Side-chain requirements of a nanobody interface with HybE

A surface that mixes exposed hydrophobic groups with arginines poses a double problem: a binder must cover the nonpolar patches while leaving each charge a partner or access to water. The site considered here, on the [NiFe]-hydrogenase assembly chaperone HybE from Burkholderiales, spreads this mixture over helix, loops and strands. All structures are generated by a model, and all effects on binding are predicted from them rather than measured.

Target sequence: MSQAQAVADRVQALEQRFAAIERERMAGLPFLHPGLRVQAIGVAPLAAEPAVLTGILLTPWFMNLVRLPLRPLDALAGLASGWAGVGLRVSRRIGQQPLDMLGGVEPGLGVFESASLFSPMGEFVDQAAAVAAALEVLHQLHRPTPAPTAPLPTPAAPSRRGFLMGRSAGVAR

Starting nanobody (VHH): QLQLVESGGGLVQAGGSMRLSCAASRNIPDWLSGWHRQAPGKQRELVAKIYKTAIIYADSVKGRFTISRDNTKNTVYLQMNSLKVEDTAVYYCAATLMESMGEYWGQGTQVTVSS

Predicted complex (target, then binder):
């Protein structure tokens, strides 16, 4: 009913859908990190787009930036409202960063967009470490000025991009 | 839209072999794929899934079924050997795109094992 309650319900739906994906689709795969659980981090409306939630989705097999409408849209309604088609990329500005985001859809959740930060999650020893990394990324994305020199993982981590992560333009931060 | 097309089903005698194929309609660089089956009156169950070098089989098919993938053809296969009557089911190809977690299903192909 209230906007705050609508946001909380939407965040819970996001977490529940991906927890179900873990149980239904990912179970038994060896790269699934046994010490991590699905958790949305800082998923909230931005001032410029109060009907859009943005934040990080942390799972046992990836950490992604996510963008989704406060009210669920099916694939056709999503296209009509300017959301990327499933499997198609779109450029979005999140804080100071232009990011390529990939369109997706899930039953009960509707359309959403995502950008990979980590995949797989083996570098994190536990949930607290993964949450700390997510919060650091959010701080860098939402700061009005550039972040301090602390290392920031680059958005990108499909296995085909492992070379790029080791050679990110000679700049580690 | 991504489409998955199964082929290779049909009638086979117990102890026989059959190979199922599932072709994706376009190149998919990073996908979790697999096979599920549903016998009459039963819930759909996992048969096998594959992602890169990781493979999981249902206990009921281990040692008899082999899942494999040809990335140049965007195709996943299920080789079914030593078939039993209880393997009779509609077999579905499923894929999850790992970047979006989008899930896709084929239409299913009937496999009937006669005694």
């Amino acid at each position: 009913m209230s906007q705050a309650q609508a946001v909380a319900d939407r965040v819970q739906a996001l977490e529940q859908r991906f927890a179900a994906i873990e149980r239904e689709r990912m179970a038994g795969l060896p790269f699934l990190h046994p010490g991590l659980r699905v958790q949305a981090i800082g998923v909230a409306p931005l001032a410029a787009e109060p009907a859009v939630l943005t934040g990080i989705l942390l799972t046992p097999w990836f950490m992604n930036l996510v963008r989704l409408p406060l009210r669920p849209l099916d694939a056709l309604a999503g296209l009509a409202s300017g959301w990327a088609g499933v499997g198609l990329r779109v450029s979005r500005r999140i804080g100071q960063q232009p990011l390529d985001m990939l369109g997706g859809v899930e039953p009960g959740l509707g359309v959403f967009e995502s950008a990979s930060l980590f995949s797989p999650m083996g570098e994190f020893v536990d949930q607290a470490a993964a949450v700390a990394a997510a919060l650091e990324v959010l701080h860098q994305l939402h700061r009005p000025t550039p972040a301090p020199t602390a290392p920031l993982p680059t958005p990108a981590a499909p296995s085909r991009r492992g070379f790029l992560m080791g050679r990110s333009a000679g700049v580690a931060r | 839209q991504l489409q998955l097309v199964e082929s290779g089903g049909g009638l086979v005698q117990a102890g026989g072999s059959m190979r199922l194929s599932c072709a994706a309609s376009r190149n998919i660089p990073d996908w979790l794929s697999g096979w599920h089956r549903q016998a009459p009156g039963k819930q759909r169950e996992l048969v096998a899934k594959i992602y890169k070098t990781a493979i999981i089989y249902a206990d009921s098919v281990k040692g008899r079924f082999t899942i494999s993938r040809d990335n140049t053809k965007n195709t996943v296969y299920l080789q079914m050997n030593s078939l039993k009557v209880e393997d009779t089911a509609v077999y579905y190809c499923a894929a999850t795109l790992m970047e979006s977690m989008g899930e896709y299903w084929g239409q299913g192909t009937q496999v009937t094992v006669s005694s």

Numbering runs sequentially along each chain and follows no antibody scheme. At the outset, the binder's CDR2 lies along the target loop from Ala27 to Phe31, while CDR3 reaches target Arg25, Arg89 and Leu102. Each step modifies the best design so far, called the incumbent, and its swaps are carried forward only if they improve on it.

1. K52L in CDR2 and S100N in CDR3 are together computed to be unfavorable. Binder Lys52 has no stable partner in the incumbent, whereas Ser100 rests on target Leu102. The variant cannot be placed reliably on the target, and the loss cannot be assigned to either swap.

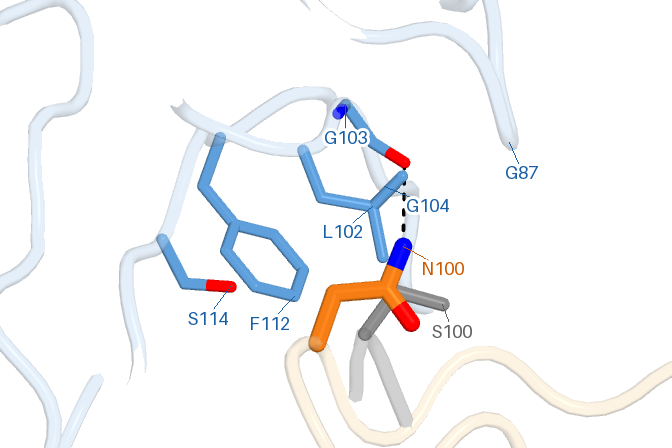
S100N near target Leu102 and Phe112, with the old side chain in gray, the new in orange and target residues in blue. Only one of the repeated predictions is pictured each time, with dashes for its possible hydrogen bonds; the discussion ignores those that don't recur across predictions.

2. With E103G and Y104S in CDR3, predicted affinity is lower. Binder Glu103 lies against target Arg25 and forms a salt bridge with it, while Tyr104 grazes target Val86. Losing the charge pair is a plausible cause, although the swaps are not separated and the new geometry is uncertain.

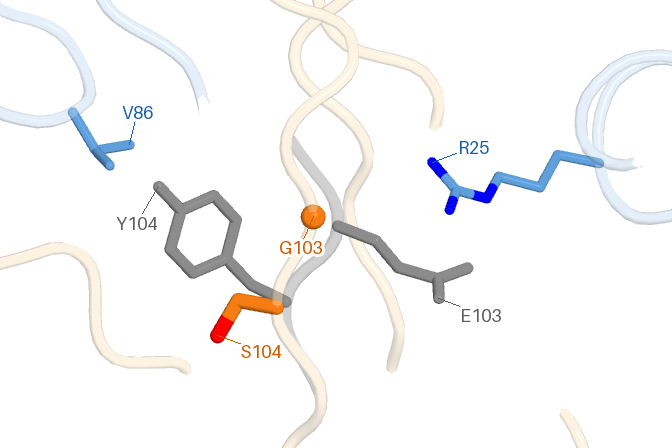
E103G and Y104S, superimposed on the earlier pose, with target Arg25 and Val86.

3. The CDR2 variant I56T is predicted to bind more weakly. Binder Ile56 covers Gly28 and Leu29 of the target loop. No dependable arrangement emerges for threonine, but a smaller, more polar side chain probably shields this patch less well.

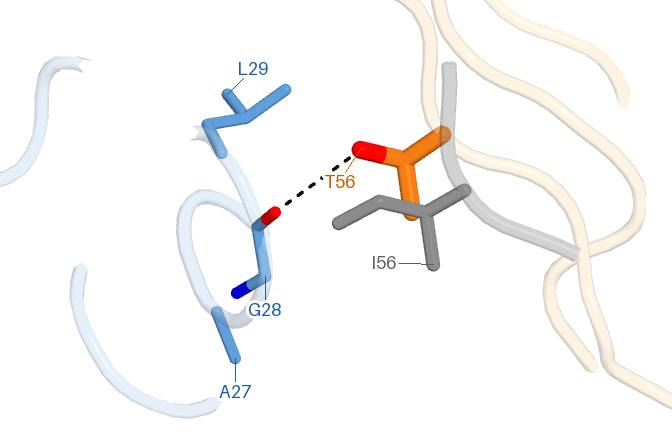
I56T beside target Ala27, Gly28 and Leu29.

4. G102D in CDR3 lowers predicted affinity. Binder Gly102 makes only glancing contact with target Arg25, Val105 and Glu106. Aspartate might crowd this space or repel Glu106, but the modelled complex is too uncertain to tell.

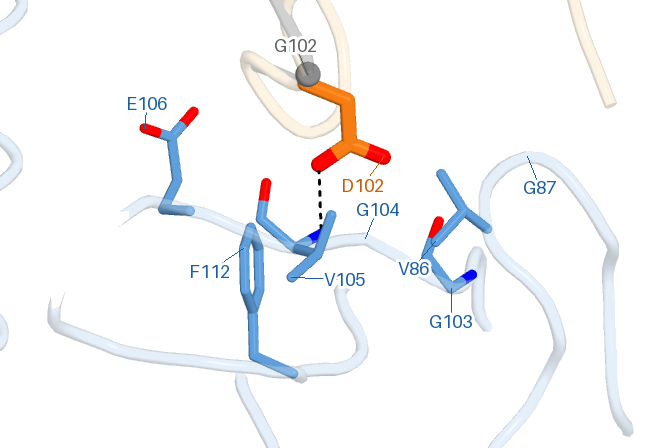
G102D with target Val86, Val105 and Glu106.

5. Combining Y51E in CDR2 with S100R in CDR3 is computed to be unfavorable. In the incumbent, Tyr51 meets target Phe31 and Ser100 meets target Leu102. Both swaps put charge at positions facing hydrophobic groups, so either could be responsible; the variant's own contacts are unresolved.

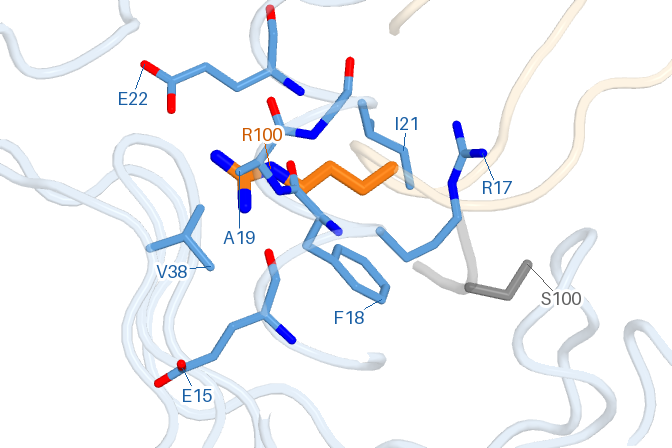
S100R, superimposed on the earlier pose, with target Arg17, Phe18, Ile21 and Glu22.

6. M101G in CDR3 leaves predicted affinity essentially unchanged, and the incumbent stands. Binder Met101 lies against target Phe18, Ile21, Trp61 and Phe62. Glycine gives up this packing but keeps the backbone hydrogen bond to target Arg25. Two new contacts may compensate: binder Leu97 reaches target Leu102, and binder Met98 gains a backbone hydrogen bond to target Trp61.

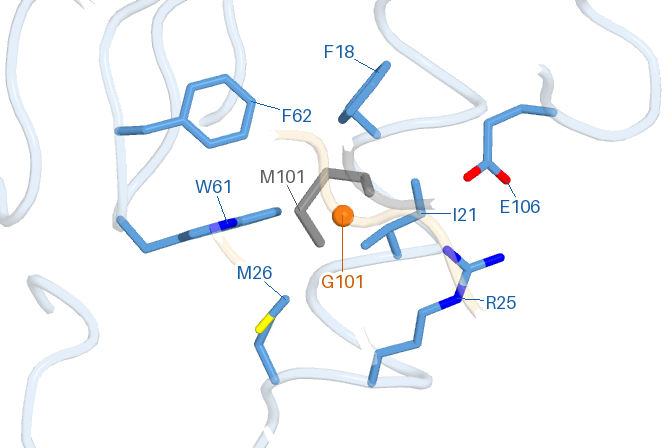
M101G among target Phe18, Ile21, Arg25, Trp61 and Phe62.

7. A54Y in CDR2 is computed to be roughly neutral and is not retained. Alanine touches target Pro30, and tyrosine extends the contact to Phe31. The added coverage brings no evident benefit, for reasons the contacts do not reveal.

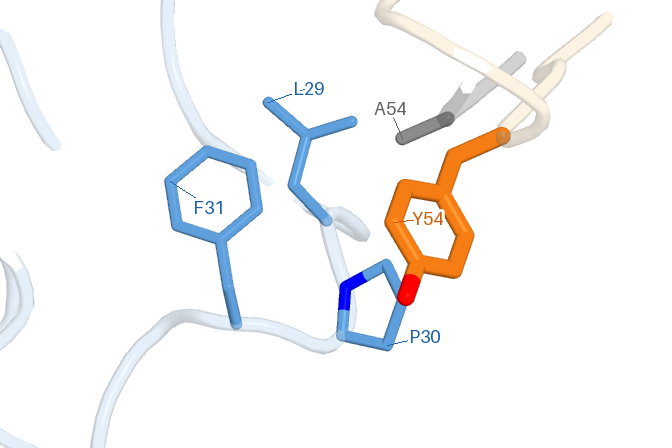
A54Y beside target Leu29, Pro30 and Phe31.

8. Predicted affinity is lower with E99W in CDR3. Binder Glu99 forms a salt bridge with target Arg89, leans on Leu102 and makes a backbone hydrogen bond to Ser114. Tryptophan cannot supply the salt bridge and may be too bulky against these strands, though its placement remains undefined.

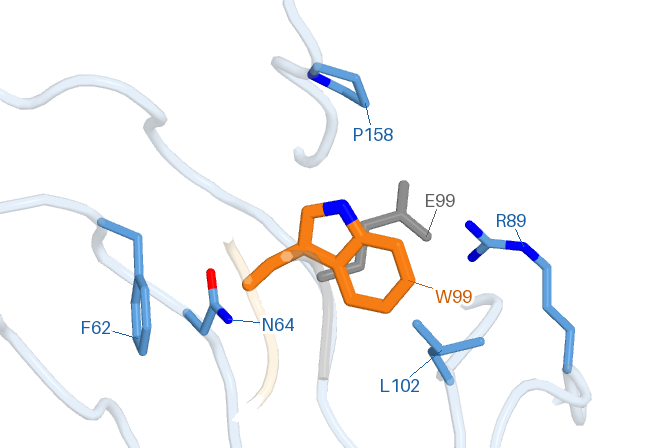
E99W, superimposed on the earlier pose, with target Phe62, Asn64, Arg89 and Leu102.

9. The CDR3 variant carrying S100N and M101G is predicted to bind far more tightly and becomes the incumbent. Where serine meets only target Leu102, Asn100 also reaches Phe112. Gly101 again sheds the methionine packing and keeps its backbone bond to target Arg25. Nearby, binder Met98 gains the backbone bond to target Trp61, and Glu99 gains contact with target Ser116. Because M101G alone is neutral in step 6, asparagine evidently helps when glycine follows it, perhaps because a flexible neighbor lets it settle against the strands. Whether it requires that glycine is unclear, since step 1 also includes K52L.

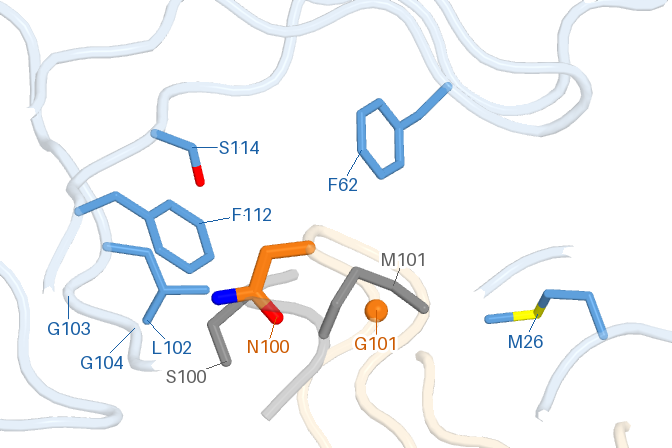
S100N and M101G with target Met26, Phe62, Leu102 and Phe112.

10. Y104D, at the end of CDR3, is computed to be strongly unfavorable. Binder Tyr104 now sits against target Val86, whereas aspartate finds no lasting partner. Binder Asn100 also loses target Leu102 and Phe112, and binder Arg26 loses a hydrogen bond to the backbone of target Gly87. The ring may therefore brace this edge of the interface in a way that a short, charged group cannot.

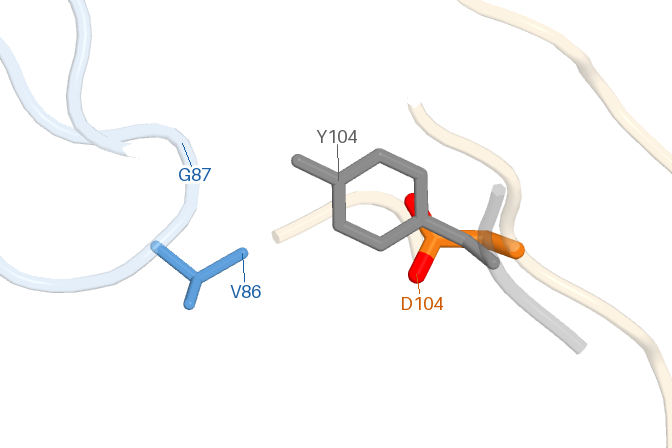
Y104D beside target Val86 and Gly87.

11. D30N in CDR1 with E99Y in CDR3 gives a much lower predicted affinity. Neither residue at binder position 30 engages the target steadily. Tyr99 keeps the incumbent's backbone hydrogen bond to target Asn64, but exchanges the Arg89 salt bridge and contacts with Leu102 and Ser116 for packing against Trp61 and Ser119. Binder Asn100 loses target Phe112 and Gly101 loses its bond to target Arg25, although binder Leu32 and Thr96 gain contacts. The missing salt bridge is a likely contributor, but D30N cannot be excluded.

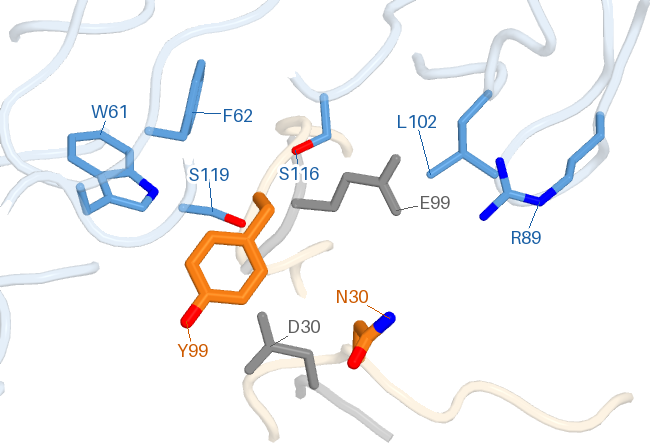
E99Y and D30N with target Trp61, Arg89, Leu102 and Ser119.

12. With I56V in CDR2 and E99R in CDR3, the nanobody is predicted to bind far more weakly. Valine shortens the side chain covering target Gly28 and Leu29, and arginine reverses the charge facing target Arg89. Repulsion would fit the other losses involving binder Glu99, but there is no trustworthy structure, and neither swap is tested alone.

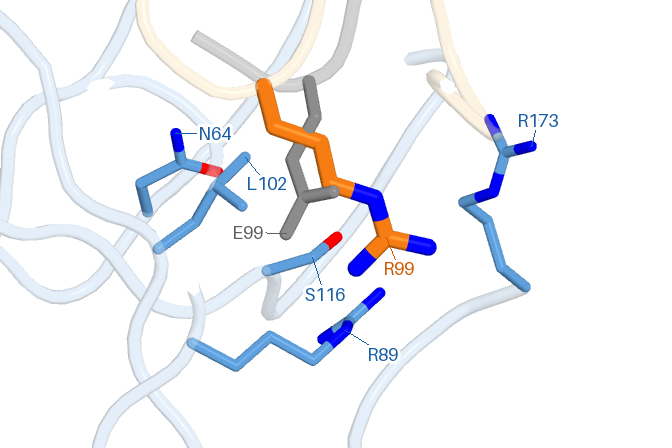
E99R with target Asn64, Arg89, Leu102 and Ser116.

13. G102R in CDR3 is computed to be highly unfavorable. Binder Gly102 only brushes target Arg25 and Glu106, and the arginine variant adopts no well-defined binding mode. As aspartate is also unfavorable here, limited room or a backbone shape suited to glycine is a likelier explanation than the sign of the charge.

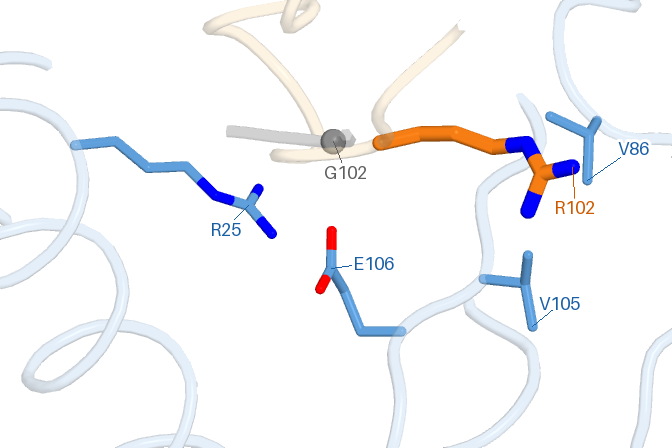
G102R with target Arg25, Val86, Val105 and Glu106.

14. Predicted affinity is higher with W31Y in CDR1, and this variant becomes the incumbent. Neither aromatic side chain holds a persistent contact with the target, but binder Thr96 regains its packing against target Arg25. The smaller ring may act indirectly on how the binder's loops sit; the contacts do not establish a mechanism.

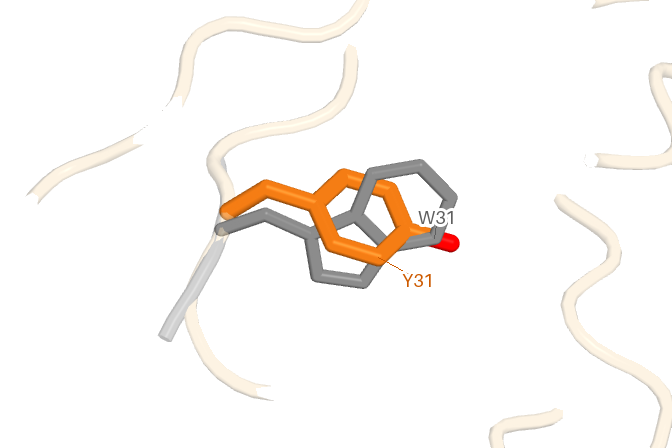
W31Y, with no target residue near enough to be drawn.

15. A54P in CDR2 makes little difference to predicted affinity and is not adopted. Proline gives up alanine's contact with target Pro30, and binder Ile56 loses target Leu29. Meanwhile binder Tyr51 and Met98 pick up Leu29, and Thr96 reaches target Met26, which suggests that packing is redistributed with little net effect.

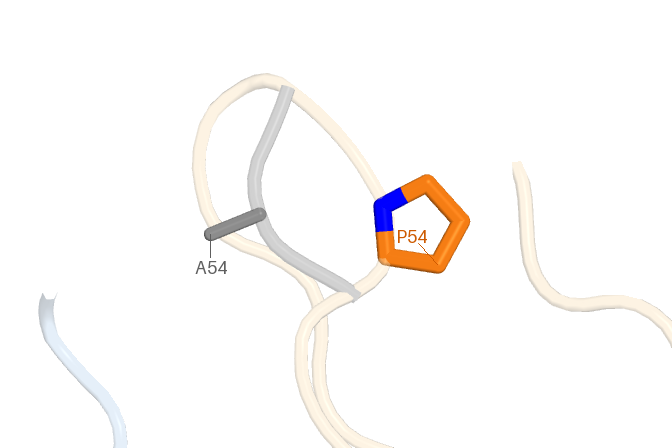
A54P, with the old binder superimposed on the new pose and no target residue near enough to be drawn.

16. I56L in CDR2 and L97H in CDR3 together lower predicted affinity. Leu56 still covers target Gly28 and Leu29, and His97 rests on target Leu102, which Leu97 only skims. Binder Ala54 gains target Phe31, but Met98 loses its backbone bond to target Trp61 and Tyr104 leaves target Val86. These CDR3 losses may outweigh the gains, though they cannot be traced to one swap.

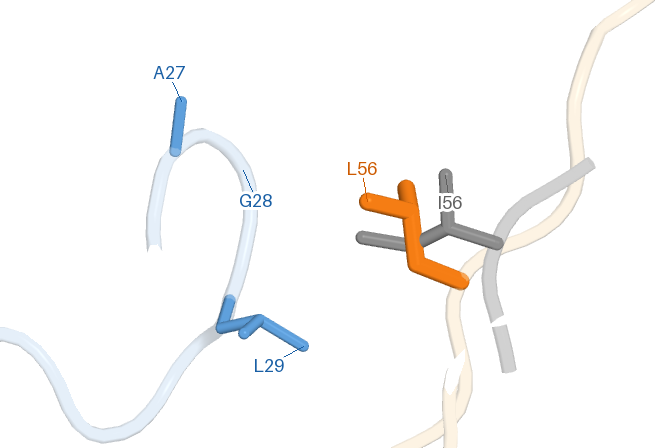
I56L beside target Ala27, Gly28 and Leu29.

The best design is that of step 14, which carries W31Y, S100N and M101G. It is predicted to bind far more tightly than the starting nanobody, and its interface is modelled with moderate confidence.

Final sequence: QLQLVESGGGLVQAGGSMRLSCAASRNIPDYLSGWHRQAPGKQRELVAKIYKTAIIYADSVKGRFTISRDNTKNTVYLQMNSLKVEDTAVYYCAATLMENGGEYWGQGTQVTVSS

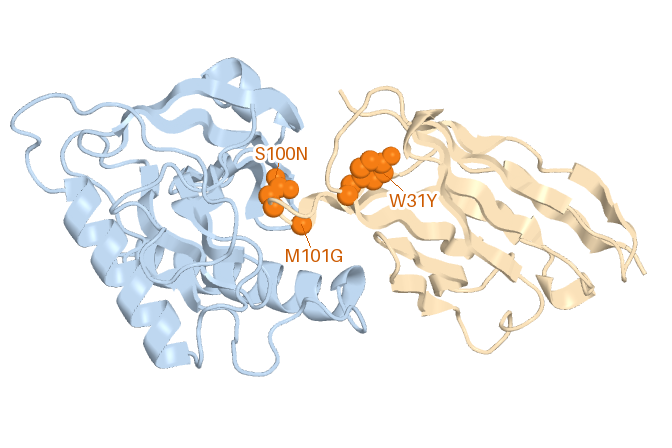
The final complex, with the target in pale blue, the binder in pale orange and side chains that differ from the start as orange spheres.

Against this site, the predictions favor a CDR3 that pairs the target's arginines with acidic side chains: binder Glu99 with Arg89, and Glu103 with Arg25. They also favor Asn100 followed by Gly101, with the asparagine against target Leu102 and Phe112, as well as glycine at 102 and the ring of Tyr104 on target Val86. Binder Met98 adds hydrophobic contact with target Met26 and Phe31, and backbone hydrogen bonds tie CDR3 to target Arg25, Trp61 and Asn64.

Along the target loop from Gly28 to Phe31, the favored design keeps nonpolar cover from binder Ile56 and Tyr51, with Lys49 hydrogen-bonding to the adjacent target backbone. Binder position 54 tolerates tyrosine or proline, and position 31 is computed to do better with tyrosine than with tryptophan. The changes to avoid, on these predictions, are aromatic or basic residues at 99, either charge at 102, aspartate at 104 and threonine at 56. The cases for keeping Tyr51 and Glu103, and against tyrosine or arginine at 99, are less secure because they rest on paired swaps.